The binder covered a patch of bacterial Archease where the exposed face of a helix, dotted with acidic and aromatic side chains, lay beside a strand and its flanking loops.

Target sequence: MCSSDYYSLFEHTADIGVEVKGKTLEEAIERLLLAFYDLNVSLDNVEERMDRVIKGEGETLQDSLVYLLEEALFLFDTEGFVGKHVDVKVEGNTINATVRGELFNPQKHEPKFEIKAITYHQMVIKETDEGFLIRVVFDV

Starting minibinder, 81 residues: SAEEYLLARRDEILEIFKNYGIDDEEKIIDIAKEVLKRGRFTMDAVREVFKKHGLTNVSDETVKRVIRLLFTVRRRLRKQQ

A model of the two together, with the target as the first chain:
Amino acid sequence: MCSSDYYSLFEHTADIGVEVKGKTLEEAIERLLLAFYDLNVSLDNVEERMDRVIKGEGETLQDSLVYLLEEALFLFDTEGFVGKHVDVKVEGNTINATVRGELFNPQKHEPKFEIKAITYHQMVIKETDEGFLIRVVFDV
Amino acid sequence: SAEEYLLARRDEILEIFKNYGIDDEEKIIDIAKEVLKRGRFTMDAVREVFKKHGLTNVSDETVKRVIRLLFTVRRRLRKQQ
Repeated sequence: MCSSDYYSLFEHTADIGVEVKGKTLEEAIERLLLAFYDLNVSLDNVEERMDRVIKGEGETLQDSLVYLLEEALFLFDTEGFVGKHVDVKVEGNTINATVRGELFNPQKHEPKFEIKAITYHQMVIKETDEGFLIRVVFDV
Repeated sequence: SAEEYLLARRDEILEIFKNYGIDDEEKIIDIAKEVLKRGRFTMDAVREVFKKHGLTNVSDETVKRVIRLLFTVRRRLRKQQ
């Protein structure tokens, strides 16, 4: 609607790139999912009162990671579920996470960013000498 | 296009809304496209769009089904870019 033949809109990005490392792929994904929650809500006052099981099952590991994070975003957007502790198991390209936390309470918790979407932009999942490195860009 | 991805899933969309007396595909696609324009797909955001189109008393389960479908549509739109 706003674009034309002689100009294009420049997106002012507030996107957030996150990099995590772990000794295993599971640990790196655990830290990434925790970072996702901590970017949405300060985890300082989040308690482990309940759990949720989420899954990412894609054709590639990158797809599976996106699907997993989308499930986390879905639960946050629909229930306000905020994770404080994450256990991940990876089998092939399937990622299962058990997340312990509680529902967002504006009288108790401090919101931070509003993550709108998980992107494939500049996504990295790679093995390093020290374990695994993951990079993901969130659209905020 | 959003409409193309929504039409590819029209049987699922129609099934979601059948218990609420809506079988007009064009109306349902318009509702879905309006939700897609929201930044976040919260329960309140979706219910606001539903109310604008005369849909009230939609169950939480149904709203969540709509949200899940729209996450997939938005992801595919972003991958196409």

All structures were computed, so every effect on binding is a prediction rather than a measurement.

The binder's fourth helix supplied most of the starting contacts. Its K64, I67, R68 and F71 gathered around target F74, while its R74, R75, R78 and K79 reached toward target residues K116 to Y120 and nearby acids. This design was the first baseline, and each variant was compared with the best design up to that point.

## Variant 1: G39W and K64N

With G39W and K64N, predicted affinity fell sharply. Binder G39, in a loop, had grazed target K116, while K64 had packed against target F74 and T78 and formed a salt bridge with target E79. Asparagine lacks lysine's reach and charge, but the variant had no reliable pose from which to judge either substitution.

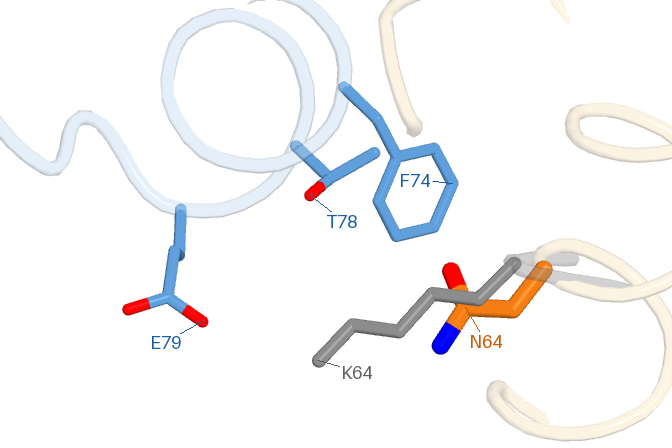
K64N near target F74, T78 and E79, with the old side chain gray, the new one orange and target residues blue. Here and below, any dashes link polar atoms that lie close in one sampled model; the text follows the consensus of the predictions, so the two can differ.

## Variant 2: I67M and K79I

Following I67M and K79I, modeled affinity decreased. Methionine kept binder residue 67 against target T78 but lost F74, as did binder K64. Isoleucine at 79 gave up both the salt bridge to target D63 and the packing on Y120. Either loss could have mattered.

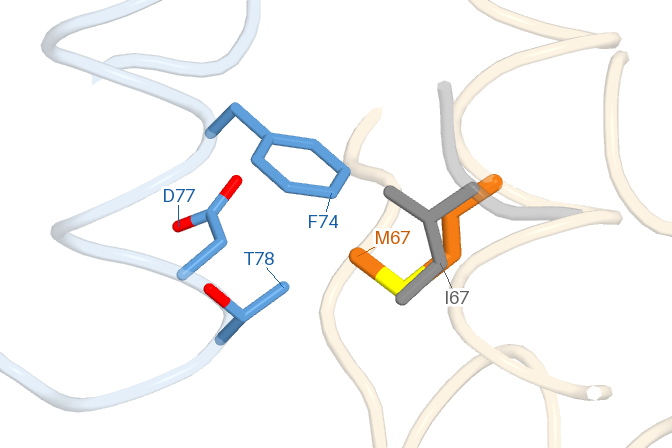
I67M beside target F74, D77 and T78.

## Variant 3: R40K and R75L

Owing to R40K and R75L, the complex was predicted to strengthen. Binder residue 40 switched its salt bridge from target D77 to E114. Leucine at 75 still packed on target Y67 but lost arginine's salt bridge to E70, which binder R74 took up. Binder T42 and the M43 backbone also engaged target D77, so the gain may have reflected a wider rearrangement. This variant became the baseline.

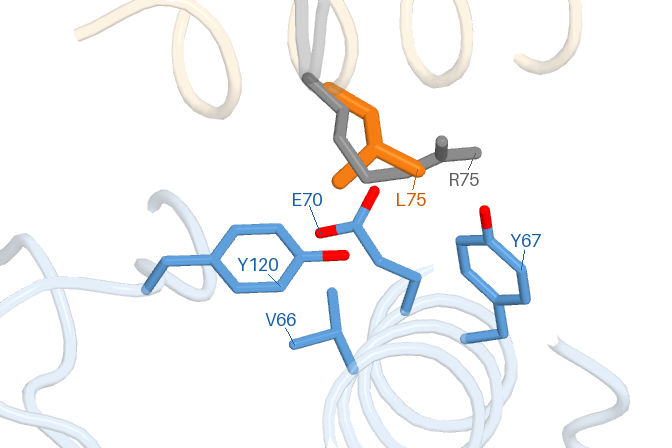
R75L among target V66, Y67, E70 and Y120.

## Variant 4: I67L and R78K

For I67L and R78K, binding was expected to fall. Leucine only brushed target F74 and T78, suggesting that isoleucine's branching suited this spot better. Lysine at 78 kept the salt bridge to target D139 but lost the packing on A117, and binder M43 lost its backbone hydrogen bond to target D77.

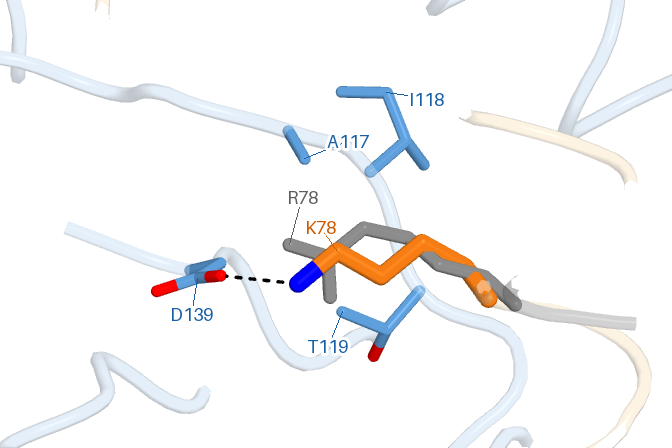
R78K near target A117, I118, T119 and D139.

## Variant 5: A8E and F71M

After A8E and F71M, the binder was predicted to bind more tightly. Binder residue 8, in the first helix, made no lasting target contact in either form. Methionine at 71 packed on target E70 and F74, while binder L75 gained contact with target V66 and Y120, and K64 regained F74. A flexible side chain may have let the helix settle more closely, although A8E could also have contributed. Both substitutions entered the baseline.

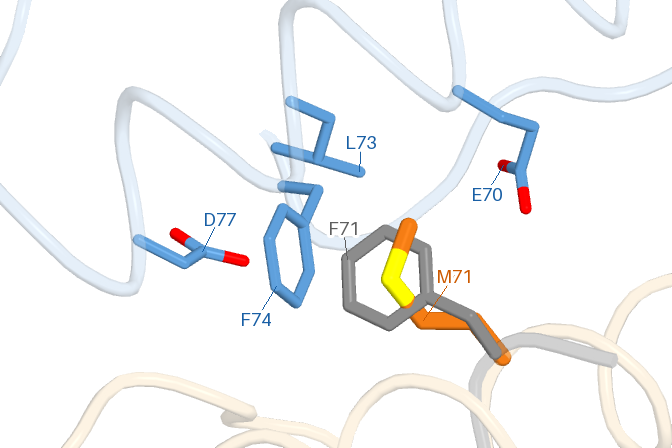
F71M beside target E70, L73, F74 and D77.

## Variant 6: K40Y and R68L

With K40Y and R68L, predicted affinity dropped steeply. Tyrosine lay against target E114 and K116 but could not replace lysine's salt bridge to E114. Leucine at 68 lost the salt bridge to target E71 and scarcely reached F74. Removing positive charge opposite these acids probably accounted for the decline.

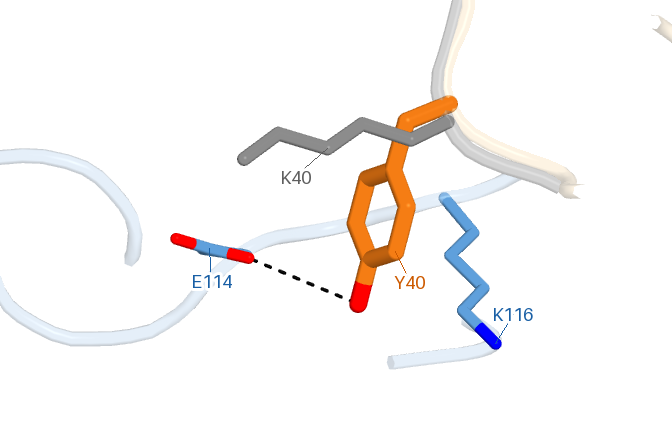
K40Y beside target E114 and K116.

## Variant 7: L75R and R78F

Following L75R and R78F, modeled affinity was about the same. Arginine at 75 kept leucine's packing partners and restored the salt bridge to target E70. Phenylalanine at 78 packed on target A117, T119 and D139 but gave up the salt bridge to D139. Gain and loss may have canceled, and the baseline stood.

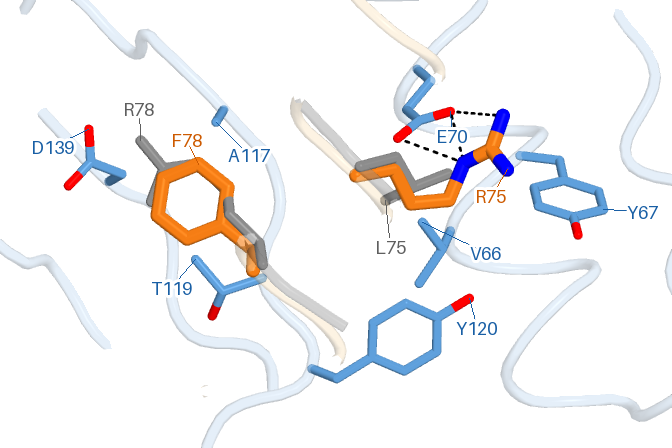
L75R and R78F with target V66, Y67, E70, A117, T119, Y120 and D139.

## Variant 8: K64Q and K79Q

Owing to K64Q and K79Q, the complex was predicted to weaken greatly, and no dependable pose emerged. These binder lysines had held opposite ends of the helical contact, K64 on target F74 and T78, and K79 on target D63 and Y120. Neutral glutamine presumably complemented this acidic surface less well.

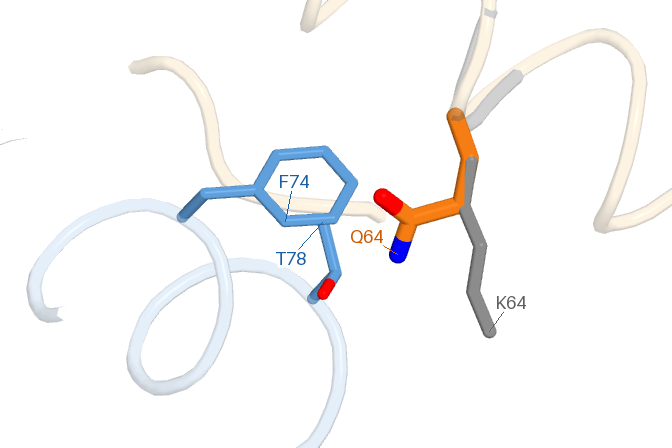
K64Q near target F74 and T78, with the variant laid onto the earlier design's pose.

## Variant 9: R74N and L75N

For R74N and L75N, binding was expected to fall sharply. Binder R74 had hydrogen-bonded to the backbone of target K116 and packed on A117, while L75 had covered target V66, Y67, E70 and Y120. The new pose was uncertain, but short, polar asparagines seemed ill suited to either role.

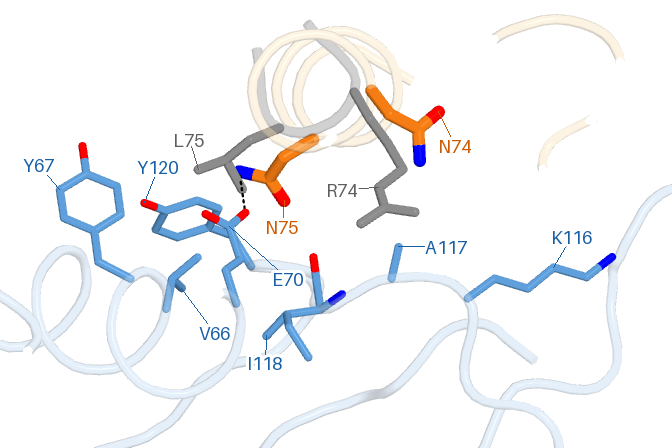
R74N and L75N near target V66, Y67, E70, K116, A117, I118 and Y120.

## Variant 10: M71L and R74I

After M71L and R74I, the binder was predicted to bind far more loosely and could not be placed reliably. Leucine put a branched side chain where methionine had met target E70 and F74. Isoleucine's side chain could not donate arginine's hydrogen bond to target K116.

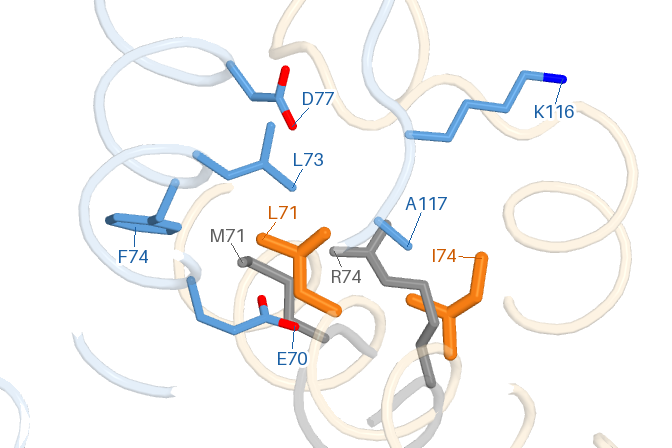
M71L and R74I near target E70, L73, F74, D77, K116 and A117.

## Variant 11: R38P and M71N

With R38P and M71N, predicted affinity fell a long way, leaving no trustworthy pose. Binder R38 had made no lasting target contact, but proline may have disrupted its helix, the binder's second. Asparagine at 71 removed a hydrophobic partner of target F74.

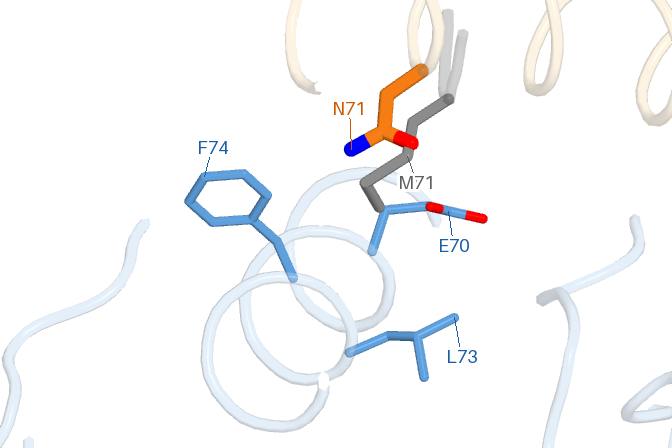
M71N near target E70, L73 and F74.

## Variant 12: R38M and R68E

Following R38M and R68E, modeled affinity decreased greatly. Binder residue 38 still made no steady contact. Glutamate at 68 packed on target F74 but replaced the salt bridge to target E71 with a like charge nearby. Together with variant 6, this suggested that the position needed positive charge as well as packing.

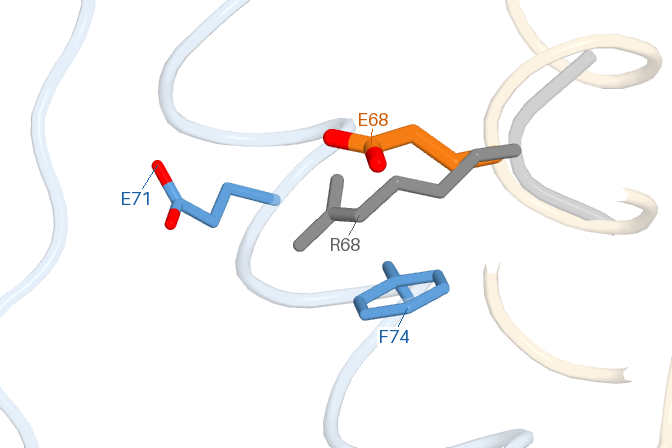
R68E beside target E71 and F74.

## Variant 13: G39Y and K79G

Owing to G39Y and K79G, the complex was predicted to weaken. Tyrosine added packing on target K116, but glycine, which also tends to destabilize helices, lost target D63 and Y120. Binder R78 moved near the like charge of target K116. The added packing apparently did not offset these costs.

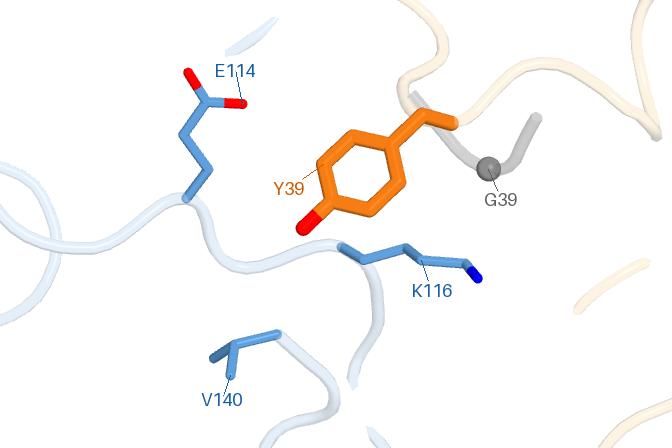
G39Y near target E114, K116 and V140.

## Variant 14: K40L and R74I

For K40L and R74I, binding was expected to fall steeply, and the pose was unresolved. Nonpolar side chains could supply neither binder K40's salt bridge to target E114 nor R74's hydrogen bond to target K116, so this edge of the interface probably lost its polar anchors.

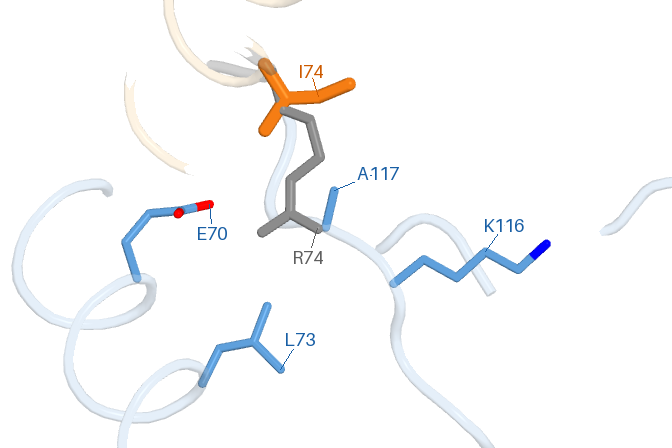
R74I near target E70, L73, K116 and A117.

## Variant 15: R74L and K79E

After R74L and K79E, the binder was predicted to bind much more loosely, again without a reliable pose. Leucine removed the hydrogen-bond donor for target K116, and glutamate reversed the charge that had paired with target D63. Every variant replacing binder R74 had fared this way, though each carried a second substitution.

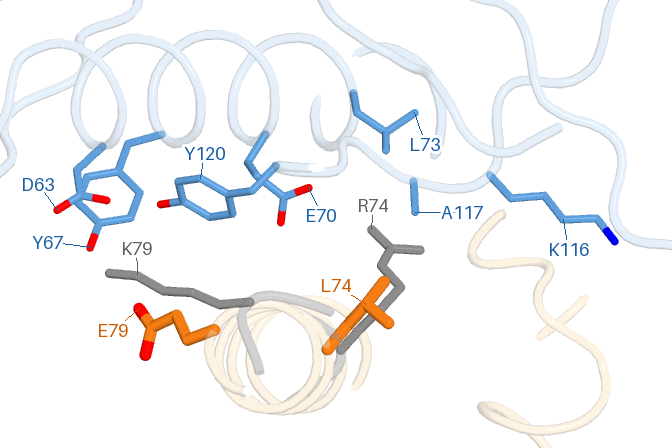
R74L and K79E near target D63, Y67, E70, L73, K116, A117 and Y120, with the variant laid onto the earlier design's pose.

## Variant 16: L75R and R78L

With L75R and R78L, predicted affinity rose. Arginine at 75 packed on target V66 and Y67 and restored the salt bridge to E70. Leucine at 78 gave up target D139 and only grazed A117, I118 and T119. Variant 7 differed solely at this position, so leucine was favored over phenylalanine, although the contacts did not explain why. Both substitutions were kept.

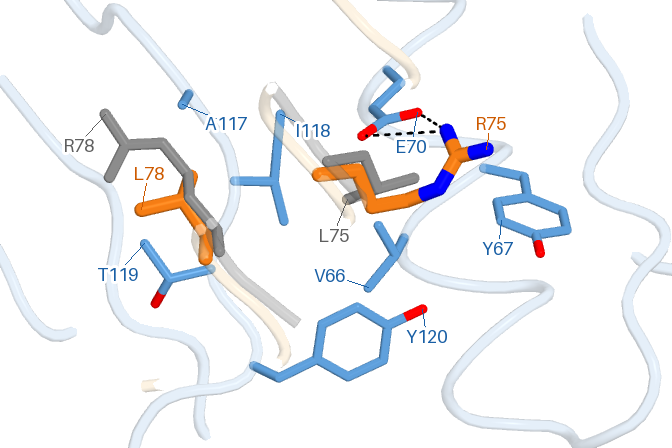
L75R and R78L with target V66, Y67, E70, A117, I118, T119 and Y120.

## The resulting design

Variant 16 was the best overall, with a confidently modeled interface and far better predicted binding than the start. It carried A8E, R40K, F71M and R78L, while position 75 had returned to arginine.

Final sequence: SAEEYLLERRDEILEIFKNYGIDDEEKIIDIAKEVLKRGKFTMDAVREVFKKHGLTNVSDETVKRVIRLLMTVRRRLLKQQ

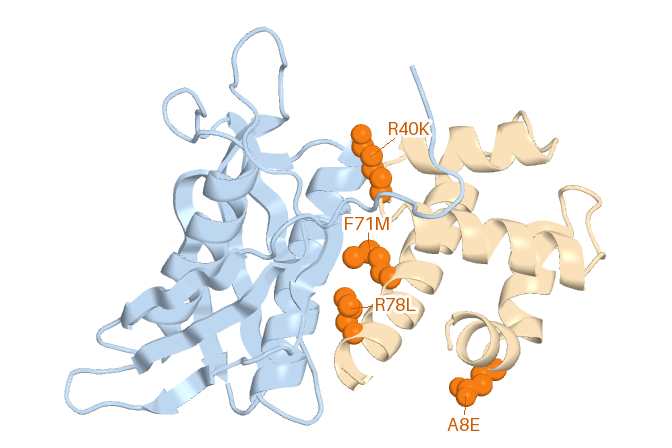
The final complex, with the target pale blue, the binder pale orange and side chains differing from the start as orange spheres.

The predictions favored a binder that packed around target F74 and met the surrounding acids with long, positive side chains. Binder K64, I67 and M71 provided that packing, while K40, R68 and K79 paired with target E114, E71 and D63, and R74 reached the backbone of target K116. Binder position 75 accepted arginine or leucine against target Y67, and position 78 could do without its salt bridge.

Because substitutions came in pairs, most individual preferences remained inferences. The predictions nonetheless argued against replacing binder I67 or R74, shortening K64, placing short polar residues at 71 or 75, and removing or reversing the positive charge at 68 or 79.